Biochemist: How does a nanobody grip a surface where greasy leucines lie among charged side chains and polar backbone groups? The target is an ArnR1-like winged helix-turn-helix domain-containing protein from a Thorarchaeota archaeon.

Its sequence: MNIQYISQPRVKELLLQLKWGDRFEEEMREALEAIHESELDFEQIKRELTESGLVLQLRGEGGNPYLALTDMGQAIADLLHEIEFILTPR

The starting nanobody: QVQLQESGGGLVQAGGSLRLSCAASAALSSFLWYGWYRQAPGKERAAAAAAHRNGGTVAADSVKGRFTISRDNAKNTVYLQMNSLKPEDTAVYYCAAFDDSSGFTDYWGQGTQVTVSS

A model of the two together, with the target as the first chain:
């Protein structure tokens, strides 16, 4: 896990969406599929982020899997958000 | 077959504290993550707190700042420290663990009742 991986469009989008709340996997899969600028699919990203400890897959209502940021993942997402804010032209 | 056994449940007054224990029959490092779910009367089981084997943690918003997950690797035991308990925390608490080997297997304990009186 490194900054180059986190900067990939789908990985960045996943982390930034989870910063604001947990998401069911199917909702997240659909959101990432809308981003065409990546070679990584949802399952690869989920595997890497869960193995690194930034994200957990948990069971929600009806056994439906959802994704949540760990405290480590939240810290990364907050920093990423600040970088994006600073770099955005005003 | 991995076994999880909870203990430490009981009756406690609101504002009180309780510590749940979960003994695992395998090393905790063999799980990708482990933690606690709870099922309140009339509701579906939901995650309360969980930890990744490398230390990252998740807690439900309703318990953040009040519940702390920890472990003792030498005893293969996971703990949930519950402080500032509220009647809304009344539930059966289940220890859970997740193995990321082939097949992605969930393990569950039998549950321990926690009852918080007002």
């Amino acid at each position: 896990m490194n900054i180059q991986y986190i900067s990939q469009p789908r990985v960045k989008e996943l982390l930034l969406q989870l910063k604001w709340g947990d998401r069911f996997e199917e909702e997240m899969r659909e959101a990432l599929e809308a981003i065409h600028e990546s070679e990584l699919d949802f399952e690869q990203i989920k595997r890497e982020l869960t193995e690194s400890g930034l994200v957990l897959q948990l069971r929600g209502e009806g056994g439906n899997p959802y994704l949540a940021l760990t405290d480590m993942g939240q810290a990364i997402a907050d920093l990423l958000h600040e970088i994006e804010f600073i770099l955005t032209p005003r | 077959q991995v076994q999880l056994q909870e203990s430490g449940g009981g009756l406690v007054q609101a504002g009180g504290s309780l510590r749940l224990s979960c003994a695992a029959s395998a090393a905790l490092s063999s799980f990708l993550w482990y933690g606690w779910y709870r099922q309140a009367p009339g509701k579906e089981r939901a995650a309360a707190a969980a930890a990744h084997r490398n230390g990252g943690t998740v807690a439900a918003d309703s318990v953040k700042g009040r519940f702390t997950i920890s472990r003792d690797n030498a005893k293969n035991t996971v703990y949930l420290q519950m402080n500032s308990l509220k009647p809304e925390d009344t539930a059966v608490y289940y220890c859970a663990a997740f193995d990321d080997s082939s097949g992605f297997t969930d393990y569950w304990g039998q549950g321990t009742q926690v009852t918080v009186s007002s």

Structural biologist: It has to cover the hydrocarbon while giving partners to the polar groups it takes out of water. Every structure and change in binding here is computed, not measured. Residues are numbered sequentially along each chain, without an antibody scheme, and each trial is compared with the incumbent, the best design so far.

Biochemist: What does G56S do, in the binder's CDR2 loop?

Structural biologist: It is predicted to bind better and becomes the incumbent. Glycine only grazes the target's Thr70, Asp71 and Met72. Serine rests against Thr70 and Met72 and hydrogen-bonds to the target's Gly53 backbone, suggesting a niche for a small polar group.

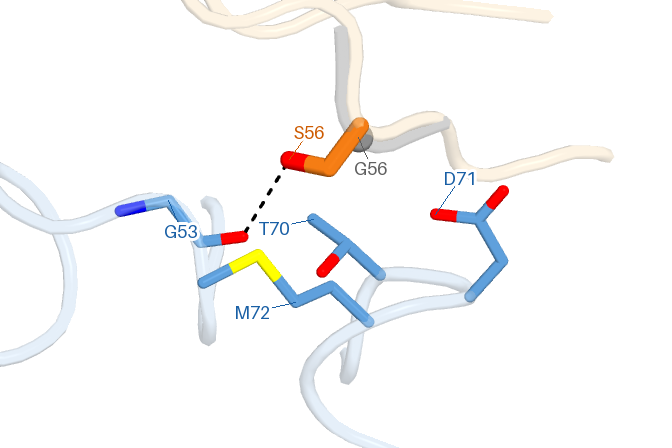
G56S, with the old residue gray, the new one orange, and target Gly53, Thr70, Asp71 and Met72 blue. Dashes in these pictures mark polar contacts in a single prediction; a bond that most other predictions lack is treated as absent in the text.

Biochemist: And N54H, in the same loop?

Structural biologist: Predicted binding is about the same, so asparagine stays. Its hydrogen bond to the target's Ser52 backbone gives way to a faint touch on Glu51, and binder Ser56 leaves target Met72, apparently at little cost.

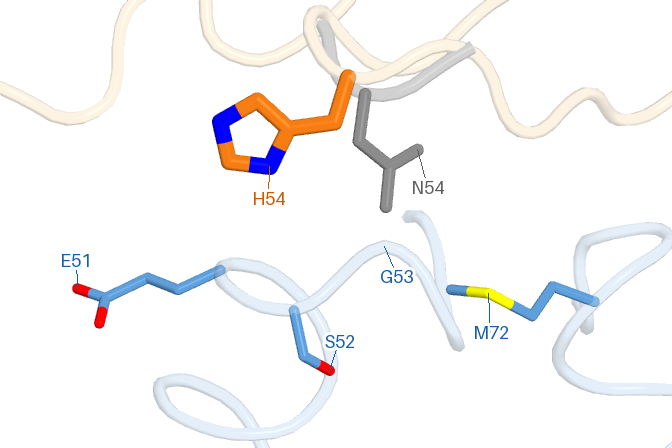
N54H beside target Glu51, Ser52, Gly53 and Met72.

Biochemist: What about lengthening the new serine, with S56Q?

Structural biologist: That is predicted to bind far worse. Glutamine still lies against target Thr70 and Met72, but bonds to the backbone of Met72 instead of Gly53, and binder Thr57 loses hydrogen bonds to target Asp71. The longer chain probably displaces its neighbour.

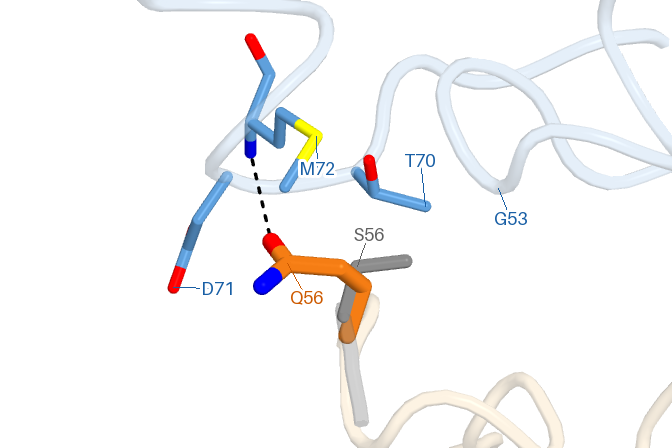
S56Q with target Gly53, Thr70, Asp71 and Met72.

Biochemist: How does A50E fare, at the start of CDR2?

Structural biologist: Far worse, by prediction. Alanine sits just within reach of the target's Leu56 and Leu58, and with glutamate no reliable arrangement of the complex emerges. Burying a larger, charged group against leucines is the likely problem.

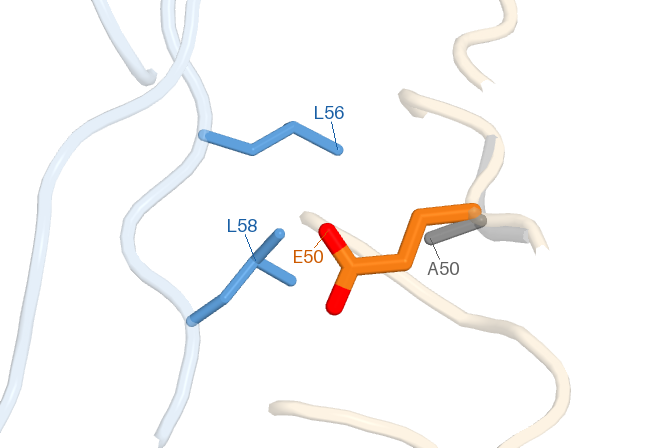
A50E laid onto the earlier pose, with target Leu56 and Leu58.

Biochemist: What happens with N54P?

Structural biologist: This variant is also predicted to bind far worse, and its placement is uncertain. Histidine gives up the bond to target Ser52 harmlessly, so I suspect proline's ring, which restricts the backbone and may distort CDR2.

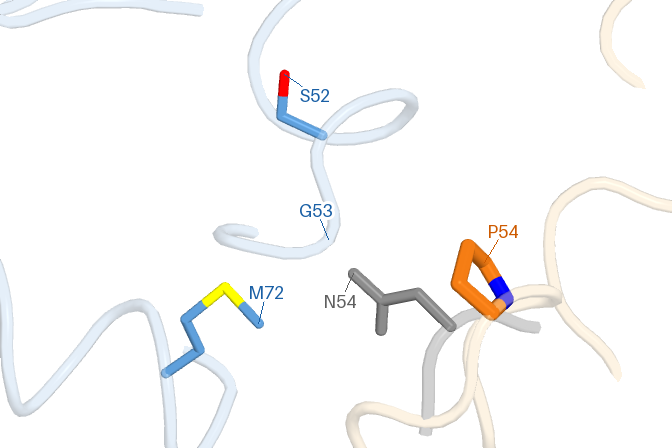
N54P near target Ser52, Gly53 and Met72.

Biochemist: And serine there, N54S?

Structural biologist: The prediction hardly moves, and the incumbent stands. Serine only brushes target Ser52 and Gly53, further evidence that asparagine's hydrogen bond is dispensable.

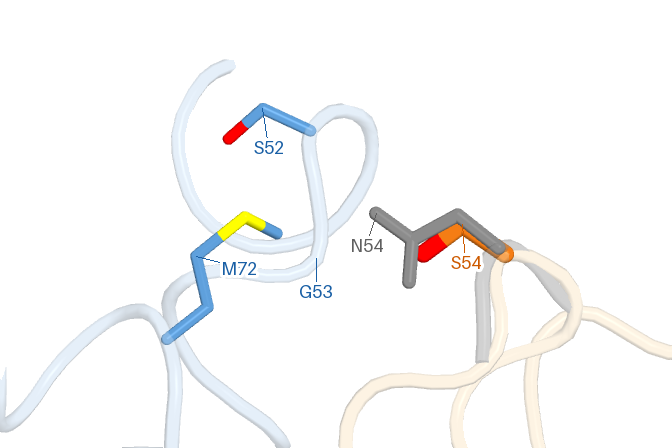
N54S near target Ser52, Gly53 and Met72.

Biochemist: Further along CDR2, what does V58M give?

Structural biologist: It is predicted to bind about equally well, so valine remains. Valine leans on the target's Leu56, methionine on its Leu58. One hydrophobic contact seems to replace another.

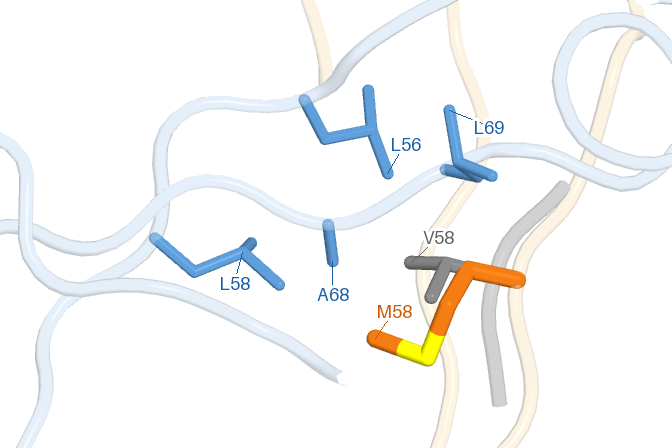
V58M with target Leu56, Leu58, Ala68 and Leu69.

Biochemist: What of H52Q, also in CDR2?

Structural biologist: It is predicted to bind far worse. Histidine hydrogen-bonds to the target backbone at Thr50, Glu51 and Gly53 while nestling against Gly53 and Leu56. The glutamine variant has no dependable pose. Presumably a flexible amide cannot reproduce the ring's shape and bonding geometry.

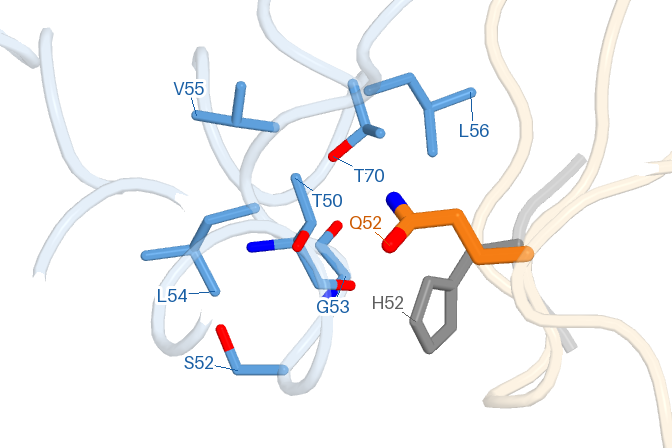
H52Q laid onto the earlier pose, with target residues including Thr50, Gly53 and Leu56.

Biochemist: Turning to CDR1, how does L32D do?

Structural biologist: Binding is predicted to be far worse. Leucine skims target Thr50 and Glu51, whereas aspartate finds no stable partner. The binder shifts, its Trp33 meeting target Gly53 and Thr70 and its Tyr37 leaving target Arg59. Repulsion from Glu51 may contribute.

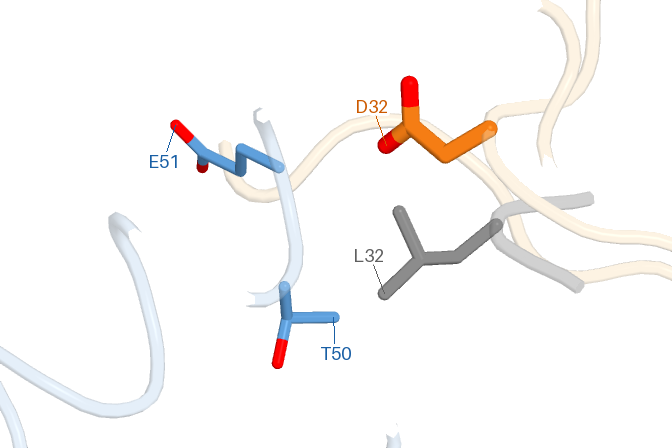
L32D beside target Thr50 and Glu51.

Biochemist: And next door, W33I?

Structural biologist: Predicted binding is essentially level, and tryptophan is retained. Isoleucine keeps the contact with target Leu56 but cannot hydrogen-bond to the Gln57 backbone. Elsewhere, binder Lys43 gains a salt bridge to target Glu61, which may offset the loss.

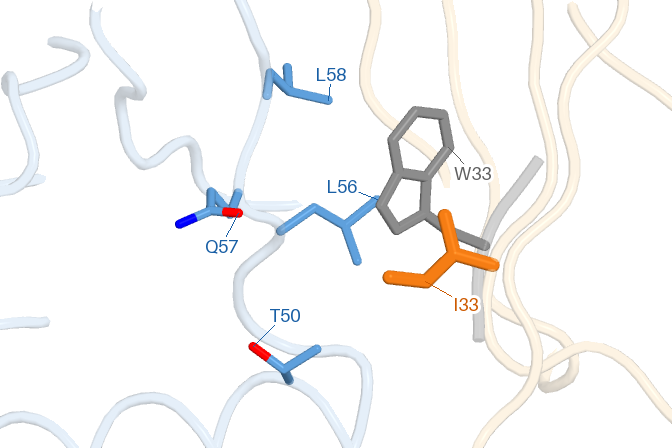
W33I with target Thr50, Leu56, Gln57 and Leu58.

Biochemist: Back in CDR2, what about the hydrophobic substitution N54M?

Structural biologist: No real change is predicted, and it is not adopted. Methionine trades the bond to target Ser52 for glancing contact with Glu51 and Ser52. This position evidently accepts quite different side chains.

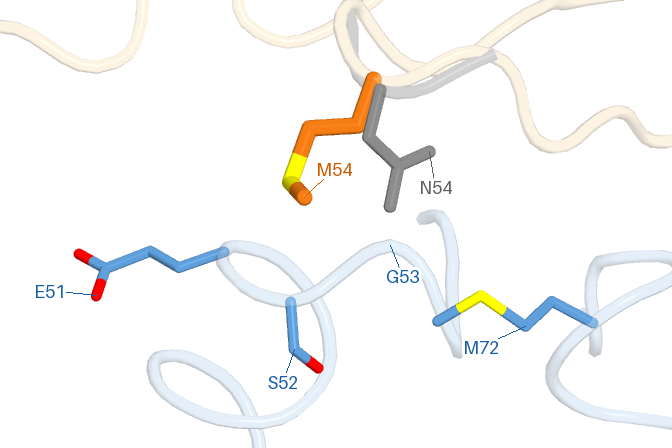
N54M near target Glu51, Ser52, Gly53 and Met72.

Biochemist: In CDR3, what does D100E do?

Structural biologist: It is predicted to bind much like the incumbent, which stays. Aspartate sits near the target's Glu51, negative beside negative. Glutamate keeps the charge and makes no lasting contact.

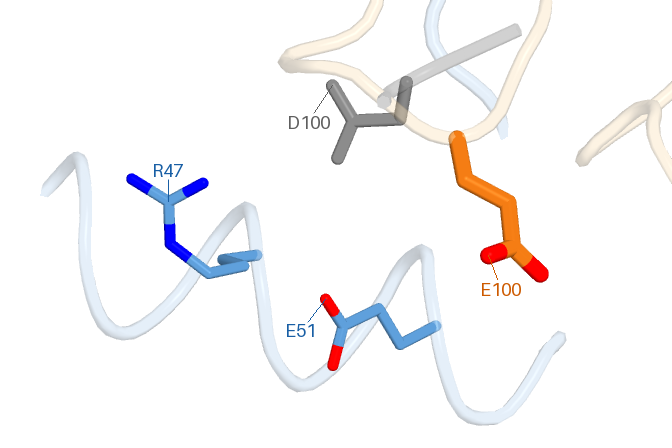
D100E with target Arg47 and Glu51.

Biochemist: What is the effect of V58P, in CDR2?

Structural biologist: The proline variant is predicted to bind far worse. Valine rests on the target's Leu56, but with proline the binder cannot be placed with any certainty. Since methionine is tolerated here, the trouble probably lies in the backbone, which proline constrains and deprives of a hydrogen-bond donor.

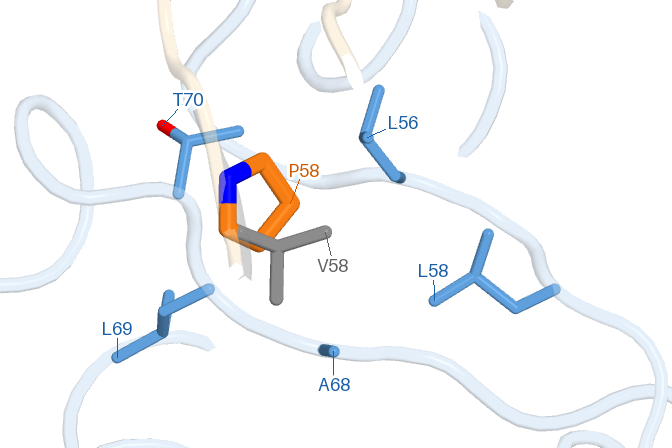
V58P laid onto the earlier pose, with target Leu56, Leu58, Ala68, Leu69 and Thr70.

Biochemist: How about an aromatic ring in CDR1, L32F?

Structural biologist: The prediction is a tie, so leucine stays. Phenylalanine settles on target Glu51, which leucine only skims, and the binder shifts, again parting its Tyr37 from target Arg59. That separation alone therefore seems unlikely to explain the L32D result.

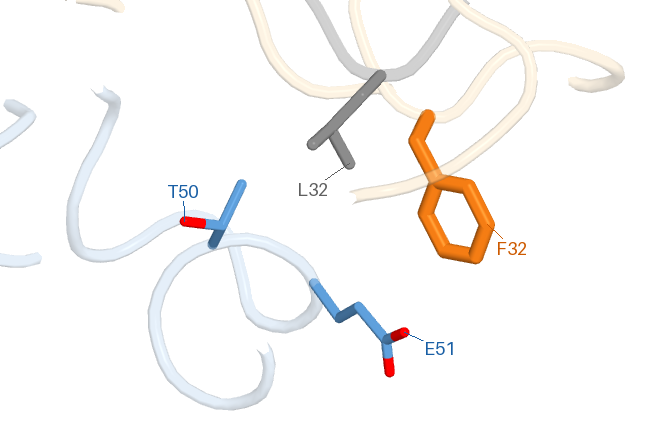
L32F beside target Thr50 and Glu51.

Biochemist: And the same ring late in CDR3, D106F?

Structural biologist: That design is predicted to bind far worse. Aspartate forms a salt bridge with the target's Arg59. Phenylalanine lies against the arginine but cannot balance its charge, which appears to be what matters.

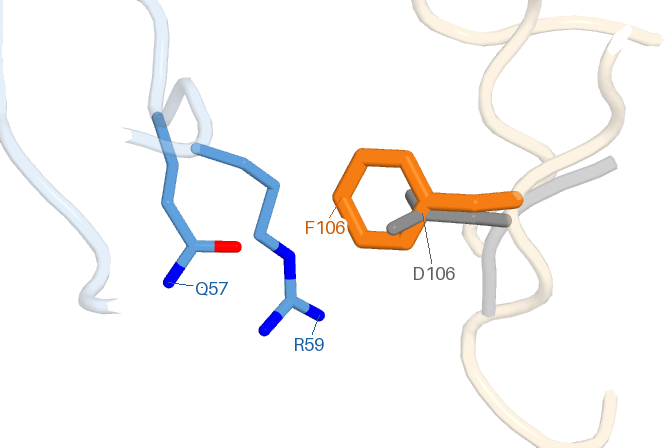
D106F with target Gln57 and Arg59.

Biochemist: What comes of D100L?

Structural biologist: It is predicted to bind better, and joins G56S in the incumbent. Leucine has no persistent target contact, but the like-charge pairing with target Glu51 is gone. Binder Trp33 gains a bond to the target's Thr50 backbone and contact with Gly53 and Thr70, while binder Tyr37 leaves target Arg59. Since glutamate here brings no gain, removing the charge is a plausible cause.

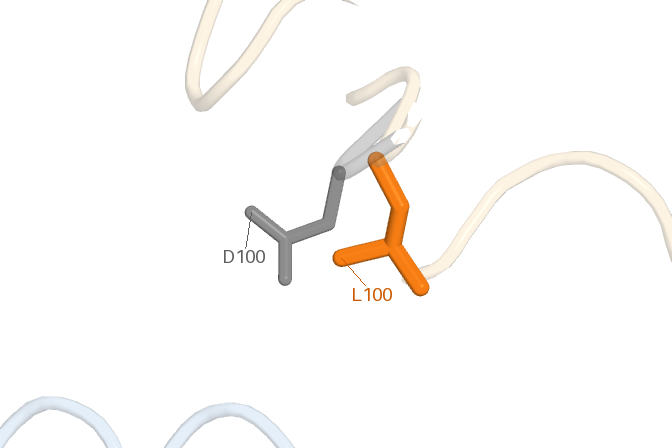
D100L, with the old binder laid onto the new pose and no target residue near enough to draw.

Biochemist: On that background, how does T57I in CDR2 fare?

Structural biologist: It is predicted to bind worse. Both residues hydrogen-bond to target Asp71 through their backbone, and isoleucine also presses against it. Farther off, binder Glu44 and Ala46 lose contacts with target Glu61. Extra hydrocarbon beside a carboxylate may be unfavourable, but the contacts do not settle the cause.

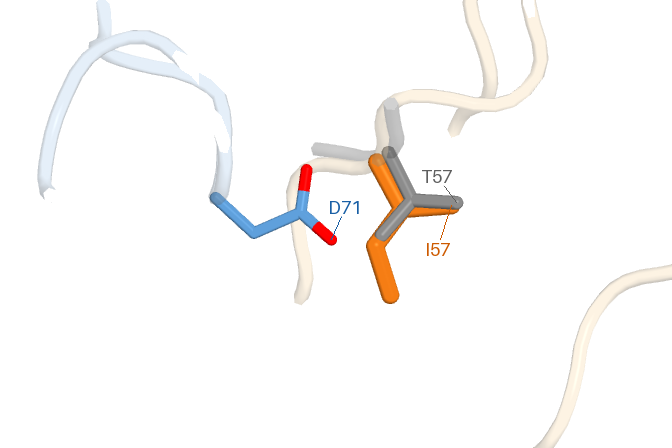
T57I beside target Asp71.

Biochemist: What about F98Q, in CDR3?

Structural biologist: This substitution is predicted to bind better and is carried forward. Phenylalanine has no steady partner, whereas glutamine hydrogen-bonds to the target's Gln57. The pose shifts too: binder Trp33 moves from target Thr50 to Leu58 and the Gln57 backbone, and binder Leu32 from target Glu51 to Thr50. Both the new bond and the reseating may help.

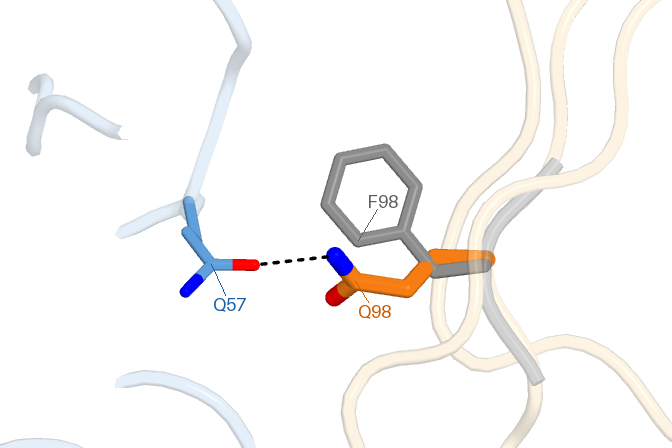
F98Q with target Gln57, the old binder laid onto the new pose.

Biochemist: And L32Y, in CDR1?

Structural biologist: Worse binding is predicted, so the incumbent holds. Leucine rests on target Thr50; tyrosine instead lies against Glu51 and hydrogen-bonds to it and to target Arg47, while binder Val58 loses target Ala68. The added bonds may merely replace bonds to water, though the reason for the decline is unclear.

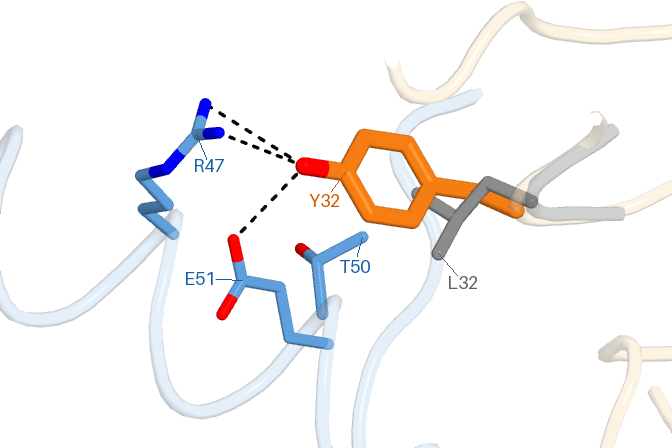
L32Y with target Arg47, Thr50 and Glu51.

Biochemist: Which design comes out best overall?

Structural biologist: The one carrying G56S, F98Q and D100L. It is predicted to bind far better than the start, and its interface is modelled with confidence.

Its sequence: QVQLQESGGGLVQAGGSLRLSCAASAALSSFLWYGWYRQAPGKERAAAAAAHRNGSTVAADSVKGRFTISRDNAKNTVYLQMNSLKPEDTAVYYCAAQDLSSGFTDYWGQGTQVTVSS

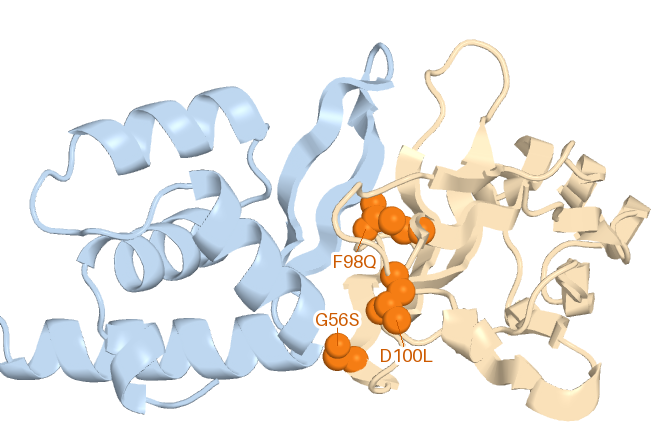
The whole final complex, target pale blue and binder pale orange, with Ser56, Gln98 and Leu100 as orange spheres.

Biochemist: So what does this target want from a binder?

Structural biologist: The predictions favor a CDR2 that matches the target's backbone: a histidine ring at binder position 52, a small polar serine at 56, and threonine at 57 alongside target Asp71. They favor hydrophobic side chains at binder positions 33 and 58 over the target's Leu56 and Leu58, with some freedom of shape.

In CDR3, they favor glutamine at 98 to pair with target Gln57, an uncharged residue such as leucine at 100, and aspartate at 106 opposite target Arg59. In the final model, binder Tyr37 and Trp108 also flank that arginine, and binder Phe104 covers target Lys46, Thr50 and Gln57, though no trial alters those binder residues.

Binder position 54 is permissive, and 32 accepts leucine or phenylalanine. The predictions argue against proline at 54 or 58, acidic residues at 32 or 50, glutamine at 52 or 56, and giving up the salt bridge at 106. They also disfavor isoleucine at 57 and tyrosine at 32, even though each makes new contacts.